# Mutations in a minibinder against YwgB

The target was YwgB, a putative helix-turn-helix transcriptional regulator from bacteria, and the binder was a helical protein of 88 residues.

Target sequence, possibly one domain of the protein: MQMKTGVEQSVYAMLLLTFLPEKGLLPGEFISQQLGASPTYFQKLLRKLVSSDLLLSVPGVKGGFRLNQPSDRIRIFDVYEAIEGKQSLYASSGVFEDLMGIKEQNVRLLSNLMTEAEDAWQSTLKRETIGSLRQEIDRNCPPDHLTTLKTLIEQQMIRN

Starting binder: GMTPEERRALRELAAQLEVVFERYFRDDRRARRRGDKAGIRRAFRAMWHRTARHFAAYERRVGRRLTDDELDELLAVYVRVKARAEAQ

The site comprised two helical stretches of the target, Gly28 to Gln33 and Pro39 to Lys48, and the loop between them. The binder faced it mainly with its second and third helices. Every structure and outcome here was computed, and none was tested by experiment. Each variant was built on and compared with the best design so far, called the incumbent.

1. I40N and L66V changed binder residues in helix 2 and the following loop, which had only grazed target Gln33 and Arg47, respectively. Bottom line on the pair: predicted binding was about the same. Asn40 still brushed Gln33, and Val66 made no lasting contact, so there was probably little to lose at either position. The starting design remained the incumbent.

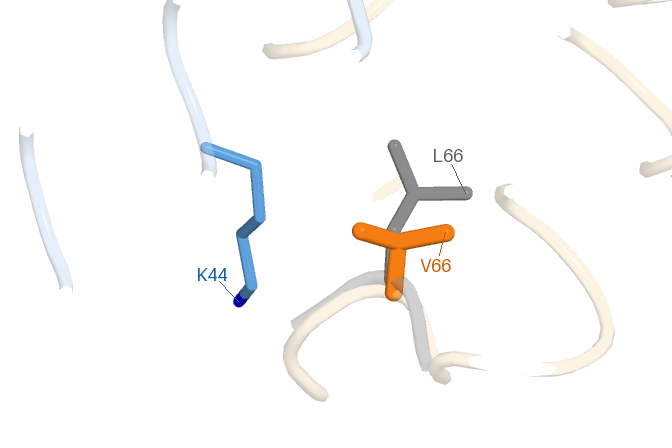
L66V near target Lys44, with the old binder laid onto the new pose, the old side chain in gray, the new one in orange and the target residue in blue. In every panel, a dashed line is a polar contact in that particular model; only those that persist from model to model count as bonds in the text.

2. W48H replaced a helix 2 tryptophan that lay against target Gly28, Glu29, Ser32, Pro39, Phe42 and Gln43. By the model's reckoning, this variant was a weaker binder than the incumbent. It could not be placed reliably on the target, leaving its contacts unknown. The smaller, more polar histidine presumably could not span both target helices as the indole ring had. Trp48 stayed.

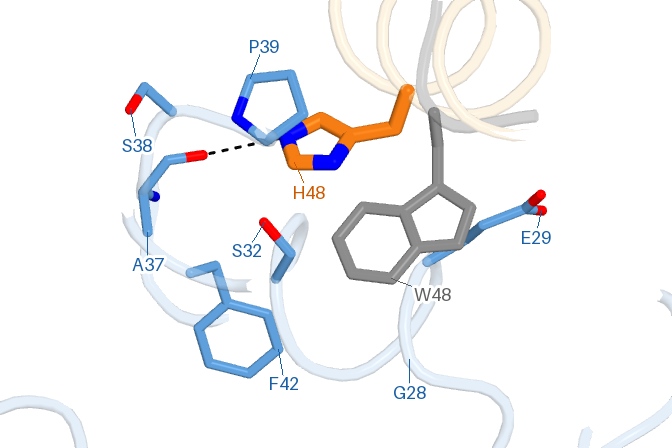
W48H with target Gly28, Glu29, Ser32, Pro39 and Phe42.

3. L75E put a carboxylate in helix 3, where leucine had rested on target Tyr41. The computed call: far better. Glu75 still lay against Tyr41 and added hydrogen bonds to its backbone and to target Ser38 and Thr40. These residues sat at the start of a helix, where free backbone NH groups and nearby hydroxyls tend to welcome a negative charge, which likely explained the gain. L75E was carried forward.

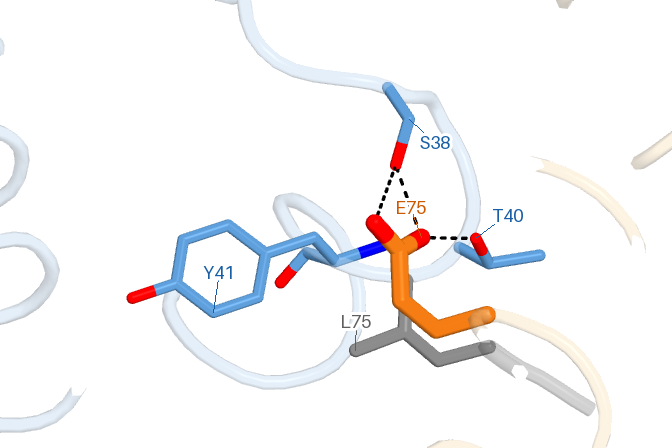
L75E with target Ser38, Thr40 and Tyr41.

4. F44W enlarged a helix 2 aromatic that touched target Glu29, Ser32 and Gln33. Bottom line on F44W: improved predicted binding. Trp44 kept those neighbors, reached Gly36 and Ala37 in the target loop, and formed hydrogen bonds with Ser32 and the backbone of Glu29. Indole offers a broader face than a phenyl ring as well as an NH donor, and both probably helped. This variant became the incumbent.

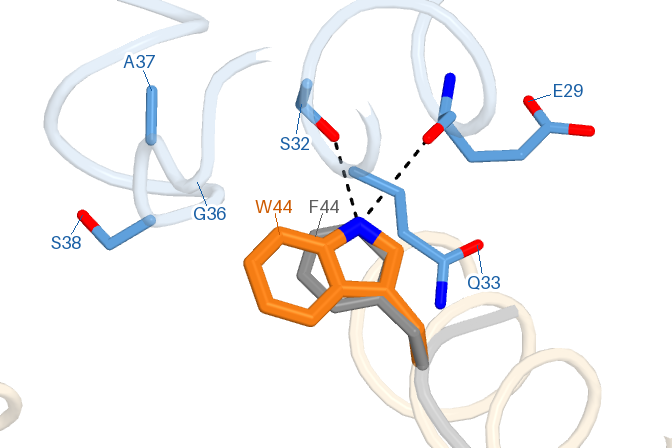
F44W with target Glu29, Ser32, Gln33, Gly36 and Ala37.

5. F55I and R65P replaced a helix 2 ring lying on target Thr40 and Gln43, and a loop arginine pressed against the like-charged target Arg47. The model rated this variant about as good a binder as the incumbent. Ile55 only skimmed Gln43 and Arg47, Pro65 hardly met Arg47, and binder Leu74 settled against Thr40. The changes may have offset each other, or neither may have mattered much. Neither was kept.

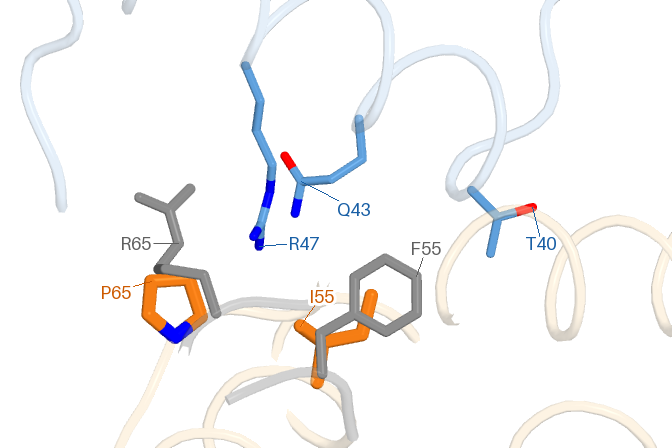
F55I and R65P with target Thr40, Gln43 and Arg47.

6. L17Q and E75I altered a helix 1 leucine at the edge of target Thr40 and the glutamate hydrogen-bonded to target Ser38, Thr40 and Tyr41. The predicted call: far worse. Gln17 had no stable contact, while Ile75 lay against Thr40 and Tyr41 without the hydrogen bonds. Their loss was the likeliest cause, in keeping with variant 3, although L17Q could have contributed. Both mutations were dropped.

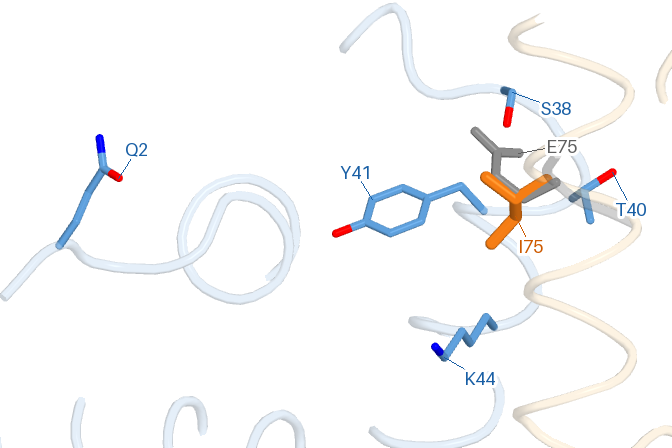
E75I with target Ser38, Thr40, Tyr41 and Lys44.

7. T51I and F55I changed two helix 2 residues, the first touching target Pro39 and the second Thr40 and Gln43. Bottom line on the two: poorer modelled binding. Ile51 stayed on Pro39, joined by binder Tyr78, but Ile55 made only glancing contacts. Binder Trp44 also lost its hydrogen bond to target Ser32 and its hold on Gly36 and Ala37. A bulkier residue at 51 may have shifted the helix, since F55I had been tolerated in variant 5, but T51I was not tested alone. The incumbent stood.

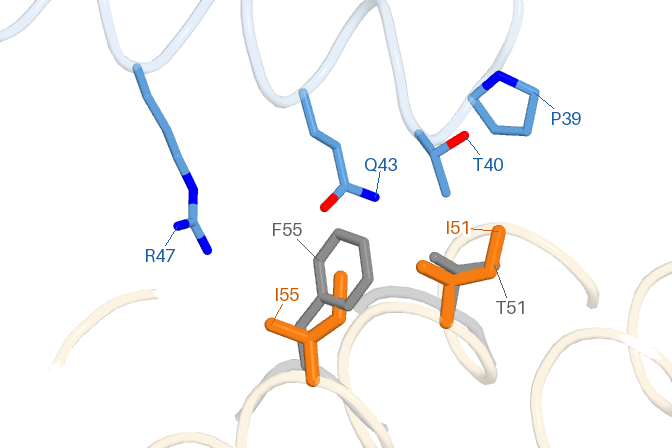
T51I and F55I with target Pro39, Thr40, Gln43 and Arg47.

8. D72Y replaced a helix 3 aspartate that formed a salt bridge with target Lys44. By the model's reckoning, the D72Y variant bound more weakly than the incumbent. Tyr72 scarcely reached the lysine, so a charge pair had apparently been given up for almost no packing. Asp72 was retained.

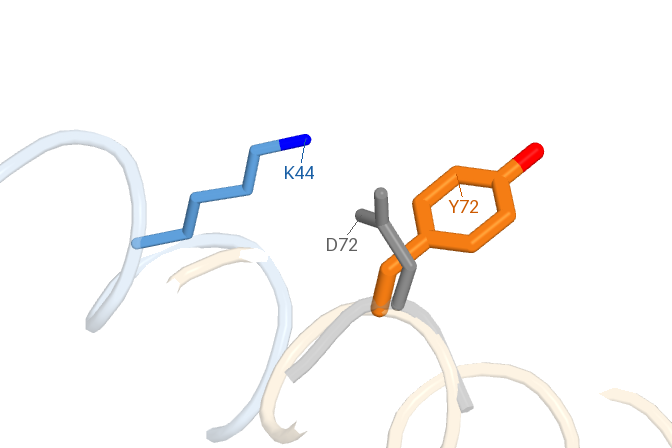
D72Y with target Lys44.

9. F55A removed the helix 2 ring that lay over target Thr40 and Gln43. The computed call: no real difference. Ala55 had no persistent contact, and the salt bridge from binder Glu59 to target Arg47 disappeared. However, the backbone of binder Leu66 now hydrogen-bonded to Arg47, and binder Leu74 met Thr40. These contacts may have compensated, making the ring dispensable. The incumbent kept Phe55.

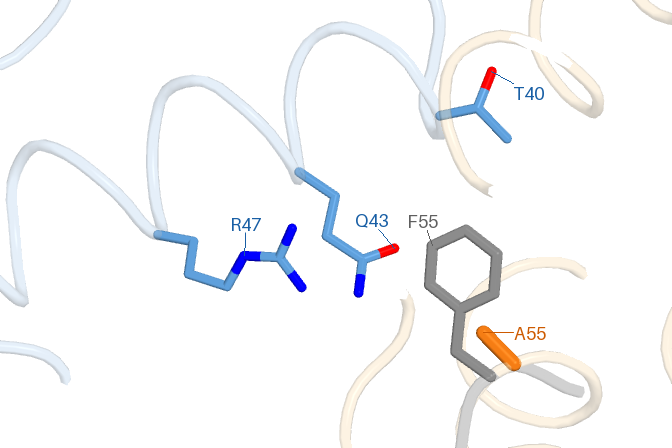
F55A with target Thr40, Gln43 and Arg47.

10. R41D and L74R changed a helix 2 arginine that brushed target Gln33 and Gln156, and a helix 3 leucine that brushed Thr40. Bottom line on this pair: poorer predicted binding. Asp41 gained a hydrogen bond to Gln33, Arg74 stayed marginal, and binder Trp44 lost touch with target Gly36. These small shifts did not clearly explain the result or single out either mutation. Both were discarded.

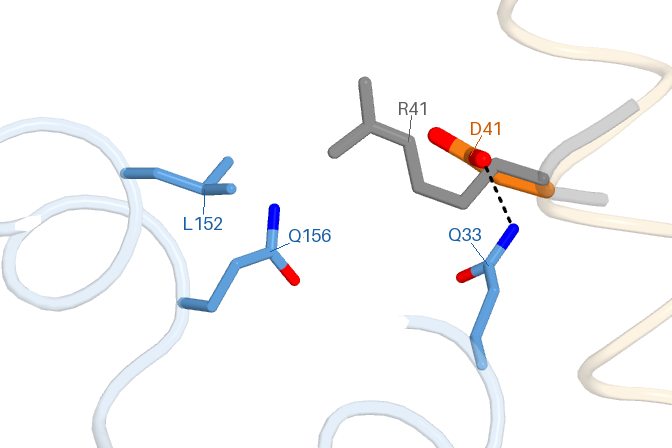
R41D with target Gln33, Leu152 and Gln156.

11. E59Y and E75S removed two binder carboxylates, one in helix 2 paired with target Arg47 and one in helix 3 bonded to target Ser38, Thr40 and Tyr41. The model judged this variant a far weaker binder than the incumbent. No trustworthy pose emerged from which to read contacts. Serine, short and uncharged, probably could not stand in for Glu75, though losing the Glu59 salt bridge may also have mattered. Both glutamates stayed.

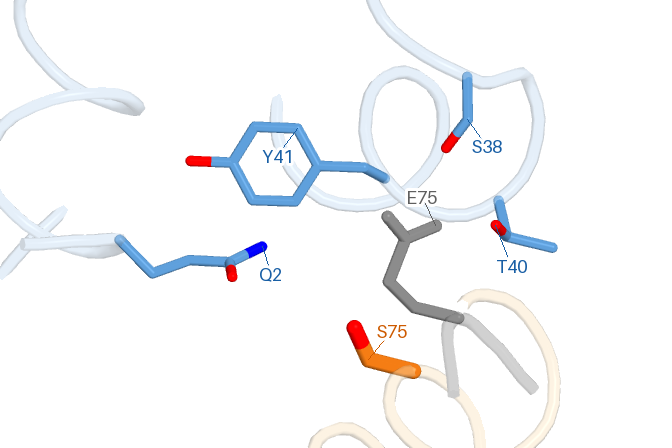
E75S with target Ser38, Thr40 and Tyr41, the variant laid onto the earlier design's pose.

12. W44S replaced the helix 2 tryptophan that covered target Glu29, Ser32, Gln33, Gly36 and Ala37. The predicted call: far worse. Ser44 made only faint contact with Glu29 and Gln33, and the hydrogen bonds were gone. Together with variant 4, this suggested that the position needed a broad ring and that a small polar group could not substitute. Trp44 was kept.

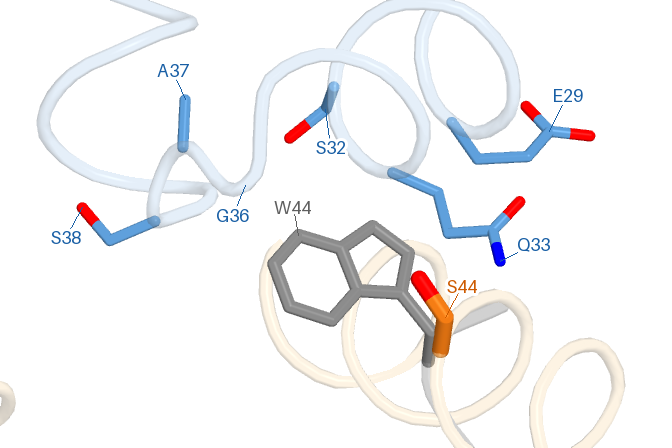
W44S with target Glu29, Ser32, Gln33, Gly36 and Ala37.

13. R41Q neutralized the helix 2 arginine on the fringe of target Gln33 and Gln156. Bottom line on R41Q: modelled binding was essentially unaffected. Gln41 still grazed Gln33, and the positive charge seemed unnecessary. The decline in variant 10 therefore more likely came from introducing Asp41, Arg74 or both than from losing this arginine. The incumbent was unchanged.

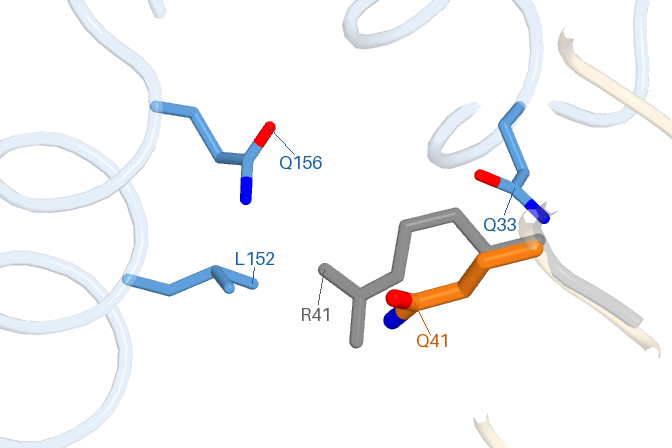
R41Q with target Gln33, Leu152 and Gln156.

14. A52M and L71Y enlarged a helix 2 alanine that hardly reached target Gln43 and a helix 3 leucine that leaned on target Lys44. By the model's reckoning, this variant was a stronger binder than the incumbent. Met52 fitted against target Pro39 and Gln43, while Tyr71 lay along Gln43 and Lys44 and hydrogen-bonded to target Arg47. The longer side chains plausibly filled unused space along the target helix, though their shares of the gain could not be separated. Both were carried forward.

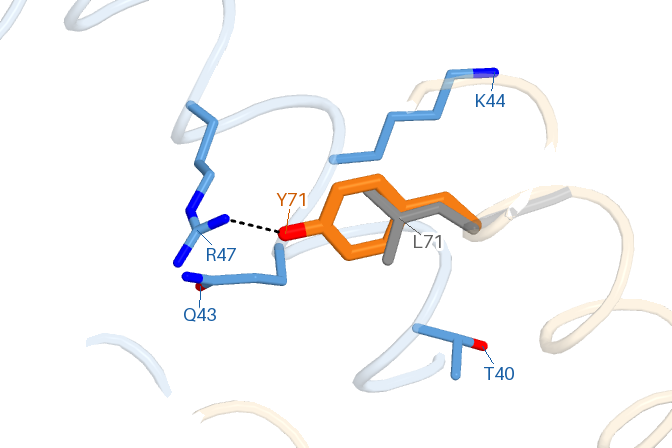
L71Y with target Thr40, Gln43, Lys44 and Arg47.

15. Y71E replaced the helix 3 tyrosine that contacted target Gln43, Lys44 and Arg47. The computed call: worse. Glu71 still touched Lys44 and formed a salt bridge with Arg47, but it lost Gln43, and binder Arg65 no longer rested against Arg47. Water competes strongly for exposed charges, so the new pair was probably worth less than the ring's packing. Tyr71 remained.

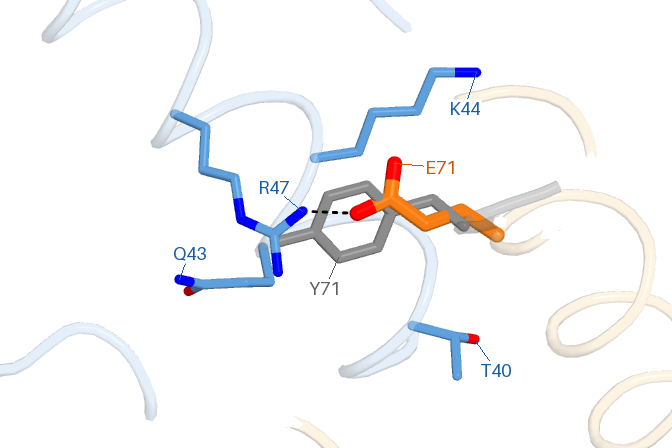
Y71E with target Thr40, Gln43, Lys44 and Arg47.

The best design overall was variant 14, which carried F44W, A52M, L71Y and L75E and was predicted to bind far better than the start, with a confidently modelled interface.

Final binder: GMTPEERRALRELAAQLEVVFERYFRDDRRARRRGDKAGIRRAWRAMWHRTMRHFAAYERRVGRRLTDDEYDELEAVYVRVKARAEAQ

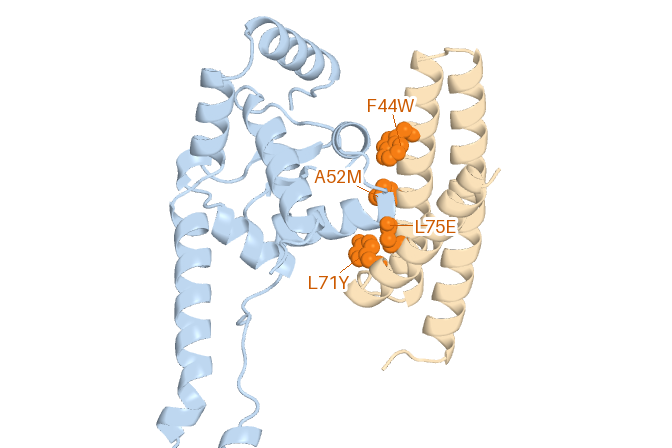
The final complex, with the target in pale blue, the binder in pale orange and the side chains that differ from the start as orange spheres.

Against this target, the predictions favored a glutamate at binder position 75, accepting hydrogen bonds from target Ser38, Thr40 and the Tyr41 backbone. They also favored tryptophans at binder positions 44 and 48, the first reaching from target Glu29 to the loop and the second spanning both target helices. Methionine at 52 and tyrosine at 71 helped as a pair around target Gln43, and aspartate at 72 suited target Lys44. Binder positions 40, 55, 65 and 66 tolerated some change, and 41 accepted glutamine.

The predictions argued against shrinking either tryptophan, putting a hydrophobic residue at 75 and giving up the salt bridge at 72, and also against the pairs T51I with F55I, R41D with L74R, and E59Y with E75S. An acidic side chain was not favored everywhere: at position 71, even beside the target's basic Lys44 and Arg47, the model preferred a ring that could both pack and form a hydrogen bond.